Student: Which surface of the target does the binder cover?
The target is a bacterial bis(5'-nucleosyl)-tetraphosphatase (symmetrical): MLYKDIYSFTPTGKIENDIKAFLLKYNKEVTYKHSIRVANEARKIAVKYHVNEEKAAIAGYLHDISAIFPNEDRIVVAEQFGIEILQEEREFPMIIHQKLSKVIAKEIFKVDDEEILNAICCHTTLRKHATKMDLVLFVADKIEWDQNGAPPYLAEVKKGLEKSLEHAAFAYISYLWDRKDKLKVLHPWLEESYWQLKEIVE
The starting minibinder has 86 residues: MKIKINLNEKFERISLGPEDAFELGRKVLKDRGIDIEEDLGFGSIWEVSIKRLPDGYVLVTIYFKDSSKAVALEMPKEELIKLVKE

A model of the two together, with the target as the first chain:
């Protein structure tokens, strides 16, 4: 069993310190810093839209916790976790990190809140019937950028966020949808999200 | 800068996480004249996989974080070594 040593990790309950200890053990300093920024952004968005800000922060802290797994190991680890694996995820394993992060959040970090866990589980692709928490984390993750400058979709996402969480999420998903010929796979949750959000915002 | 990889005769595959992948991925894309700004709309460069190929070549696959975008480029091993040293 690959990575069975992750189960020896005992969280202290101070989540920022716990994710730092966990991620730095695997030399994931960039992921740690990204998770802090996303948690802070998720908290801000949650306040604006009357979503539980502490839960949003927890979702942000943990959304990429599975970054400890390199791409070549993701499917084997997913099989060991007993996760349902879609064909698109087999063809492009990077996407399954959202499902792997949910398992780590639940089993290692002892998060039992389904609102948090579901938001983590779809934070890359979103899903149809997304909750407000799903949307908060999704949008926060697209606003927080890992490099200098701004992502090319940022202005449209922020403009959408002045209207609603759904408009913000749709601004990003539309950006990808318009360029889907450049994607190796079209994940069914992303496609379902596109059509559902399109109905809501148009 | 301080990217350390070993491309000896025995390697089969090396995976780099975001700590090194961003710097190396950008260098590889720039070396091949690929517009990094257009591709960054698919997310940040998050992982780079290097696979040994026959005849002294390597396959470099650059993965973007928030989508199923990836760029795969074949190059002589020596070309990659020069990029790592820069």

Tutor: It covers several helices and loops, with charged target residues such as E72, R74, D141 and K142 alongside nonpolar patches around V30, F92 and L176. Every structure and outcome here is computed, and none is measured in an assay. Each design is compared with the reference, meaning the best design so far.

Student: What does L40Y+E47W do to the starting binder?

Tutor: Binder L40 rests on target W145, while E47 contacts target P70, N71 and M94 and forms a salt bridge with R74. The pair brings a large predicted loss, with no reliable binding pose. Trading that bridge for a bulky ring may be costly, but neither mutation is tested alone.

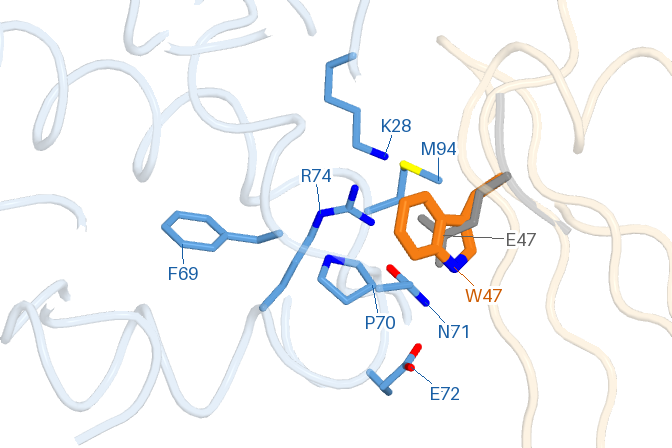
E47W is overlaid on the earlier pose, with the old side chain gray, the new one orange, and target residues including N71 and R74 blue. In every panel, a dashed line is a polar contact in that particular model; the text counts only contacts that most of the models share.

Student: And G17P+D35S+S68G+K69F?

Tutor: Binder S68 sits against target F92 and V185 and hydrogen-bonds to the K184 and V185 backbone. G17 and K69 only graze the target, and D35 has no steady contact. This design ranks far lower and cannot be placed with confidence. Removing one glycine and adding another may upset the binder's loops.

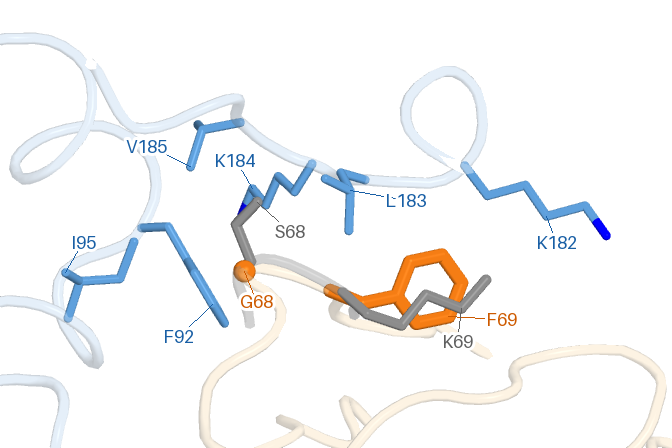
S68G+K69F is shown with target F92, K184 and V185.

Student: What about G41K+S44P?

Tutor: Binder G41 lightly touches the target around P152 and Y175, and S44 hydrogen-bonds to target D146. The pair is predicted to improve binding and becomes the reference. K41 lies against P152 with its backbone bonded to Y175, while P44 meets target W145, D146 and Q147. Binder E38 loses its salt bridge to target K182. Proline may hold the loop in a useful shape, though either mutation could be responsible.

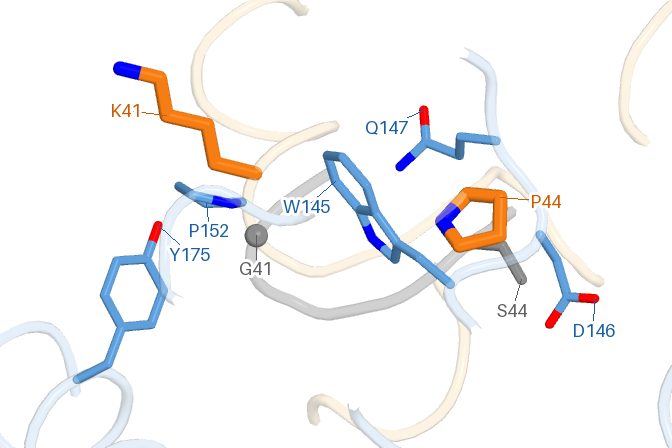
G41K+S44P is shown with target W145, D146, Q147, P152 and Y175.

Student: How does D20Y+L40P+P44S+K69F fare?

Tutor: P44 has the packing just described, and the L40 backbone now bonds to target Q147. D20 and K69 make little or no contact. Computed binding goes down sharply, leaving no dependable pose. Moving the proline from 44 to 40 could distort the loop, but the other mutations cloud that reading.

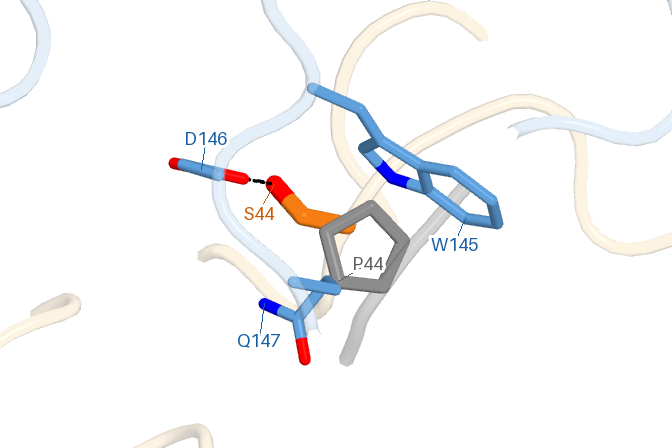
P44S is shown with target W145, D146 and Q147.

Student: What happens with S68A alone?

Tutor: Binder S68 touches target F92, L183 and V185, with a backbone hydrogen bond to K184. Alanine ranks higher and is carried forward. It keeps the F92 and V185 packing and the backbone bond, suggesting that this largely nonpolar spot takes a small side chain without needing a hydroxyl.

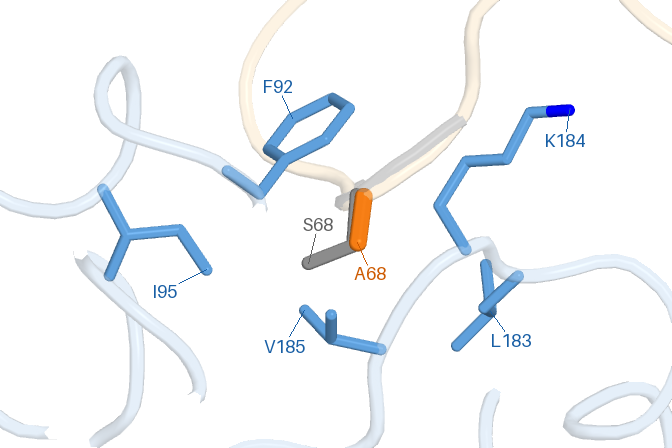
S68A is shown with target F92, L183, K184 and V185.

Student: And I5A+R13I+K69F+A70E?

Tutor: Binder R13 lies against target E72, and A70 against F92. K69 brushes the target, and I5 has no steady contact. The result is a predicted gain, and all four mutations enter the reference. I13 still meets E72, F69 stays marginal, and E70 keeps F92 while adding a salt bridge to target K184. That charge pair is a plausible cause, though it is not isolated. K69F also appears in two heavily disfavored designs, so a group's outcome says little about each member.

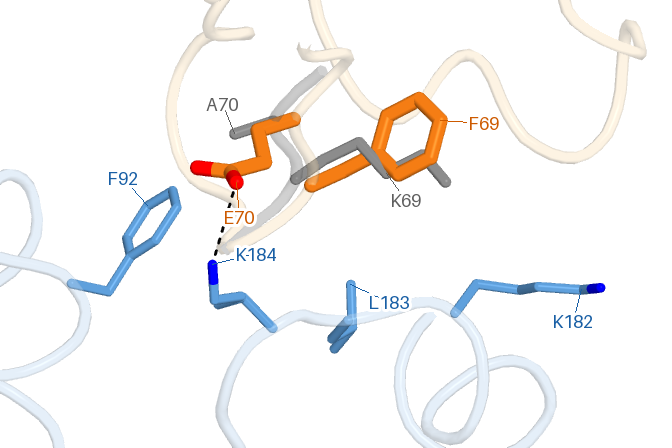
K69F+A70E is shown with target F92, K182, L183 and K184.

Student: What does F64M do?

Tutor: Binder F64 only skims target M94. Computed binding is about the same, so the reference stays. Methionine makes equally faint contact, which probably explains the indifference.

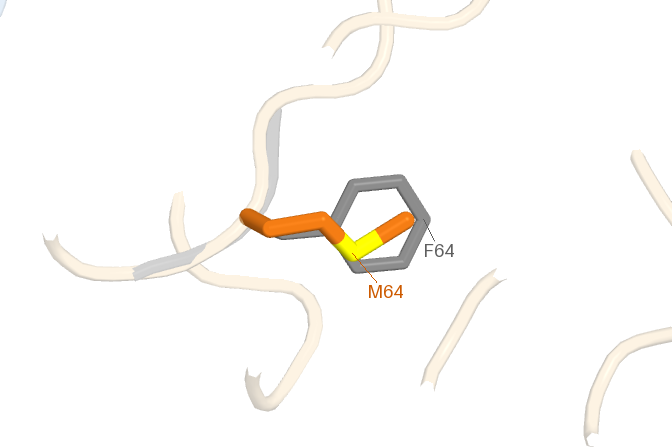
F64M is shown with no target residue close enough to draw.

Student: What about I13R+F22N+L40M+Y63F?

Tutor: These binder residues rest on target E72, Q147, K182 and F92, respectively. The design is strongly disfavored by the calculation. Yet each replacement keeps its partner, and F63 also reaches target M94, so the contacts do not explain the loss.

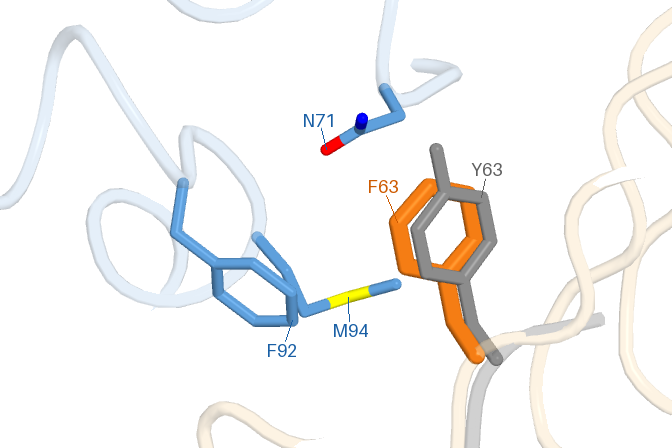
Y63F is shown with target N71, F92 and M94.

Student: And K27R?

Tutor: K27, in the binder's first helix, has no lasting target contact. The ranking hardly moves, and lysine stays. Arginine keeps the charge and likewise finds no partner.

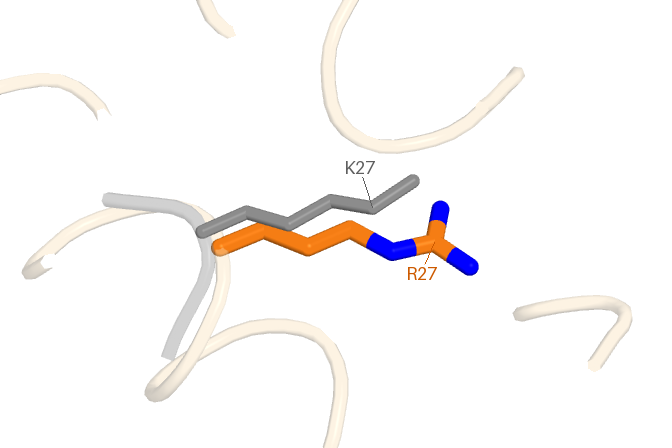
K27R is shown with no target residue in drawing range.

Student: How does F22Y compare?

Tutor: F22, in the same helix, leans on target Q147. Predicted binding is essentially unchanged, so the mutation is not kept. Tyrosine makes the same contact, and its hydroxyl apparently adds little.

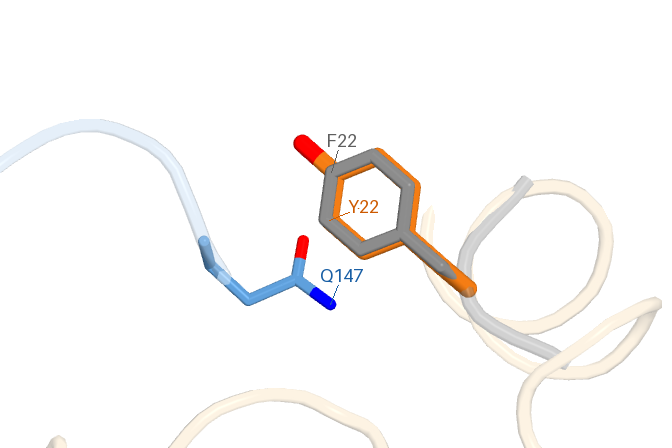
F22Y is shown with target Q147.

Student: What about D39E?

Tutor: The backbone of binder loop residue D39 hydrogen-bonds to target Y175 and R179. The design ranks about level with the reference, which stands. E39 has no steady contact, hinting that those bonds are dispensable.

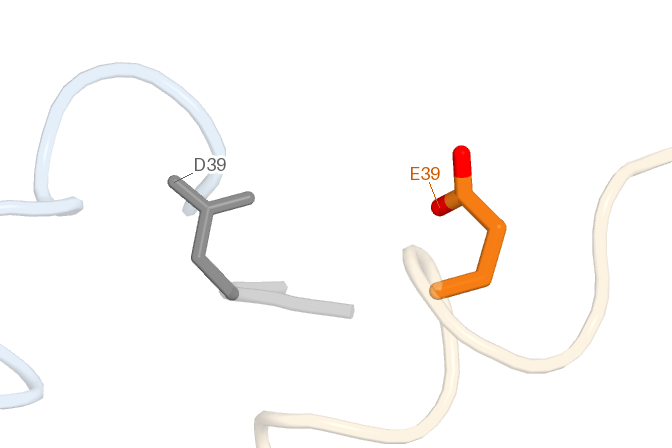
D39E is shown with the old binder overlaid on the new pose and no target residue near enough to draw.

Student: And I13V+D39V+K41A+E86Q?

Tutor: Binder I13 meets target E72, and D39 makes those backbone bonds. K41 now only grazes target W145 and P152, and E86 has no stable partner. There is no clear predicted change, and nothing is carried forward. V13 keeps E72, A41 makes scant contact, and V39 loses the bonds. New hydrogen bonds from the binder's I45 backbone to target Q147 and from Y63 to target N71 may compensate.

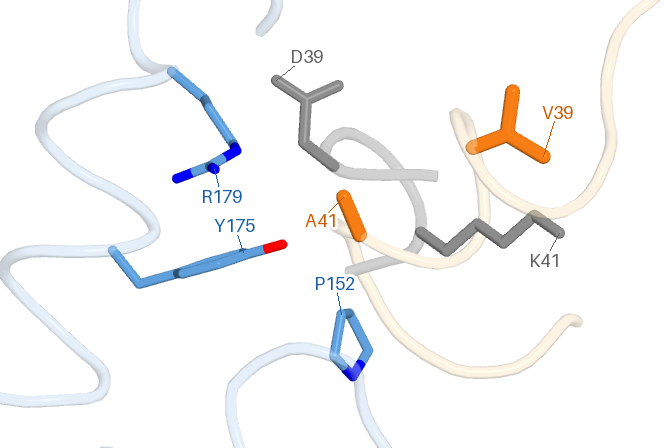
D39V+K41A is shown with target P152, Y175 and R179.

Student: What does P18Y+F22S+D66E+A68I do?

Tutor: Binder P18 rests on target V30, F22 on Q147, and A68 on F92 and V185, while D66 forms a salt bridge with target K142. The set is predicted to impair binding greatly, and the pose shifts. Y18 gains contacts and E66 keeps the bridge, but S22 loses Q147 and I68 leaves F92 and V185 for target L183. Larger side chains at 18 and 68 may push the binder out of place.

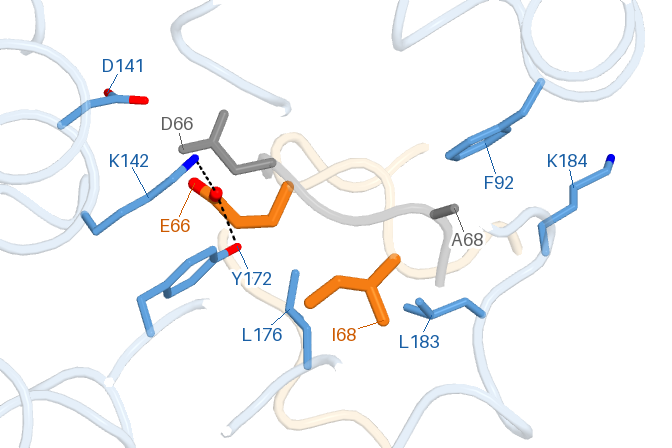
D66E+A68I is shown with target F92, D141, K142, Y172 and L183.

Student: And D39V by itself?

Tutor: Again, the D39 backbone starts out bonded to target Y175 and R179. Computed binding holds roughly steady, and the reference remains. Valine loses those bonds, while the binder's I45 and Y63 hydrogen bonds appear again. Together with D39E, this suggests that position 39 does not need aspartate.

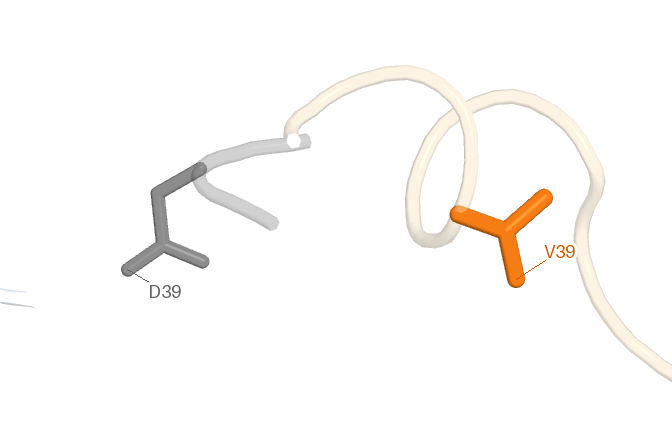
D39V is shown with the old binder laid onto the new pose and no target residue in drawing range.

Student: How does S15Q+A68Y fare?

Tutor: Binder S15 touches target P70 and hydrogen-bonds to E72, and A68 sits on target F92 and V185. The pair ranks far lower. Q15 loses the hydrogen bond, while Y68 trades its packing for target residues including I95, L176 and L190 and bonds to the T124 backbone. Reaching more residues need not mean a better fit. The ring may crowd the site, although the lost S15 bond could also matter.

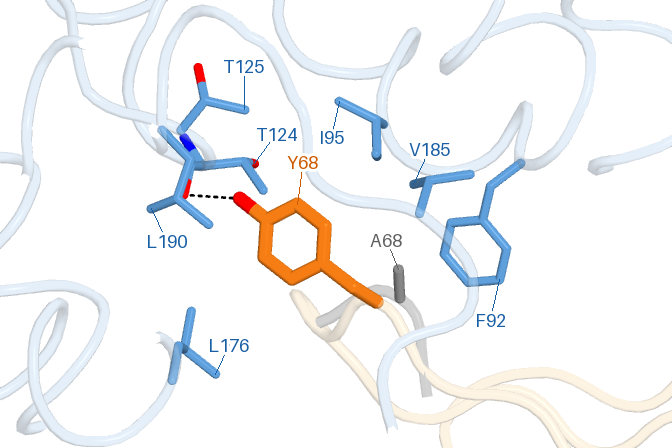
A68Y is shown with target F92, I95, T124, L176 and L190.

Student: What about P18Q+E38H+D39Y+F42P?

Tutor: Binder F42 nestles against target Y175, L176, R179 and L183. P18 rests on target V30, D39 makes its backbone bonds, and E38 is peripheral. The predicted loss is large. Q18 gains hydrogen bonds to target E29, V30 and T31, but H38 and Y39 have no steady contact, and P42 merely brushes target W145. Losing the aromatic packing at 42 is a likely cause, though not a proven one.

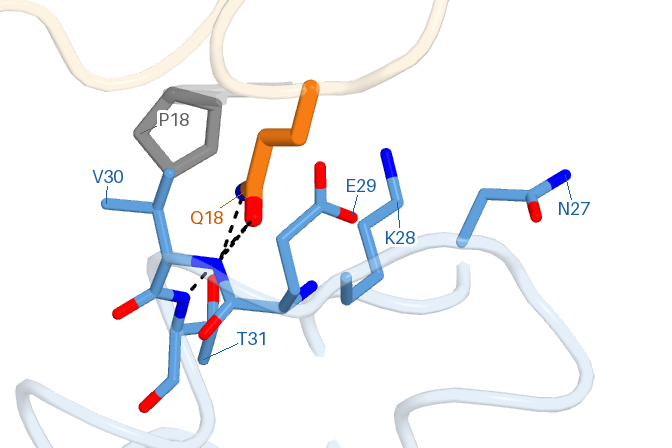
P18Q is shown with target K28, E29, V30 and T31, with the old binder overlaid on the new pose.

Student: And A68S?

Tutor: Binder A68 contacts target F92 and V185 and bonds to the K184 backbone. Serine ranks about the same, so alanine stays. S68 keeps F92 and the backbone bond, and its hydroxyl bonds to the K184 and V185 backbone. Alanine's earlier advantage does not recur, so it may depend on the surrounding sequence.

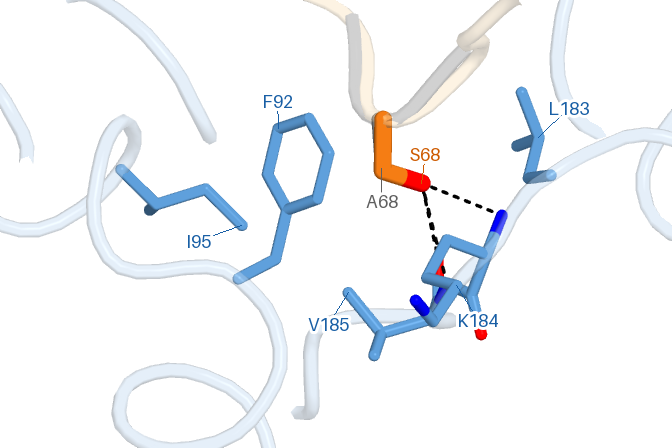
A68S is shown with target F92, K184 and V185.

Student: Which design is best overall?

Tutor: The one carrying I5A+R13I+G41K+S44P+S68A+K69F+A70E, whose predicted binding is far better than that of the start.
Its sequence is: MKIKANLNEKFEIISLGPEDAFELGRKVLKDRGIDIEEDLKFGPIWEVSIKRLPDGYVLVTIYFKDSAFEVALEMPKEELIKLVKE

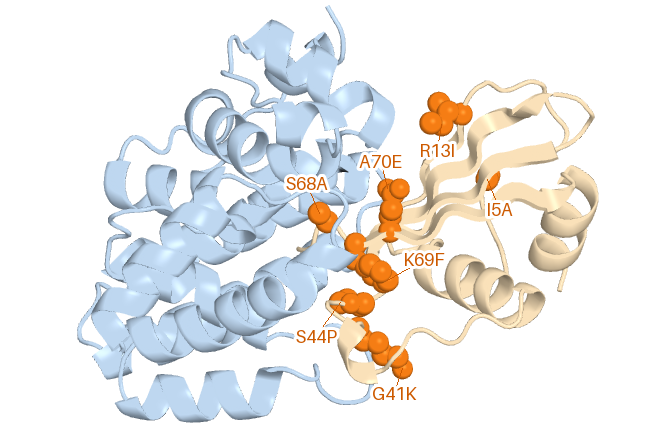
The whole final complex has the target pale blue, the binder pale orange, and side chains that differ from the start as orange spheres.

Student: So what does this target want from a binder?

Tutor: The predictions favor a small residue, alanine or serine, at binder position 68 beside target F92. On the weaker evidence of grouped mutations, they favor aromatic F42 against target L176 and L183, P44 against W145 and Q147, and a small hydrogen-bonding S15 by E72. They also favor acidic E47 and E70 opposite target R74 and K184.

Binder E19 and W46 sit on target V30, and binder K65 pairs with target D64 and D141, but these positions are never varied. Positions 27, 39 and 64 tolerate the single mutations tried. The changes to avoid, each disfavored only in combination, are glycine or bulky residues at 68, larger residues at 18, proline at 40 or 42, and tryptophan at 47.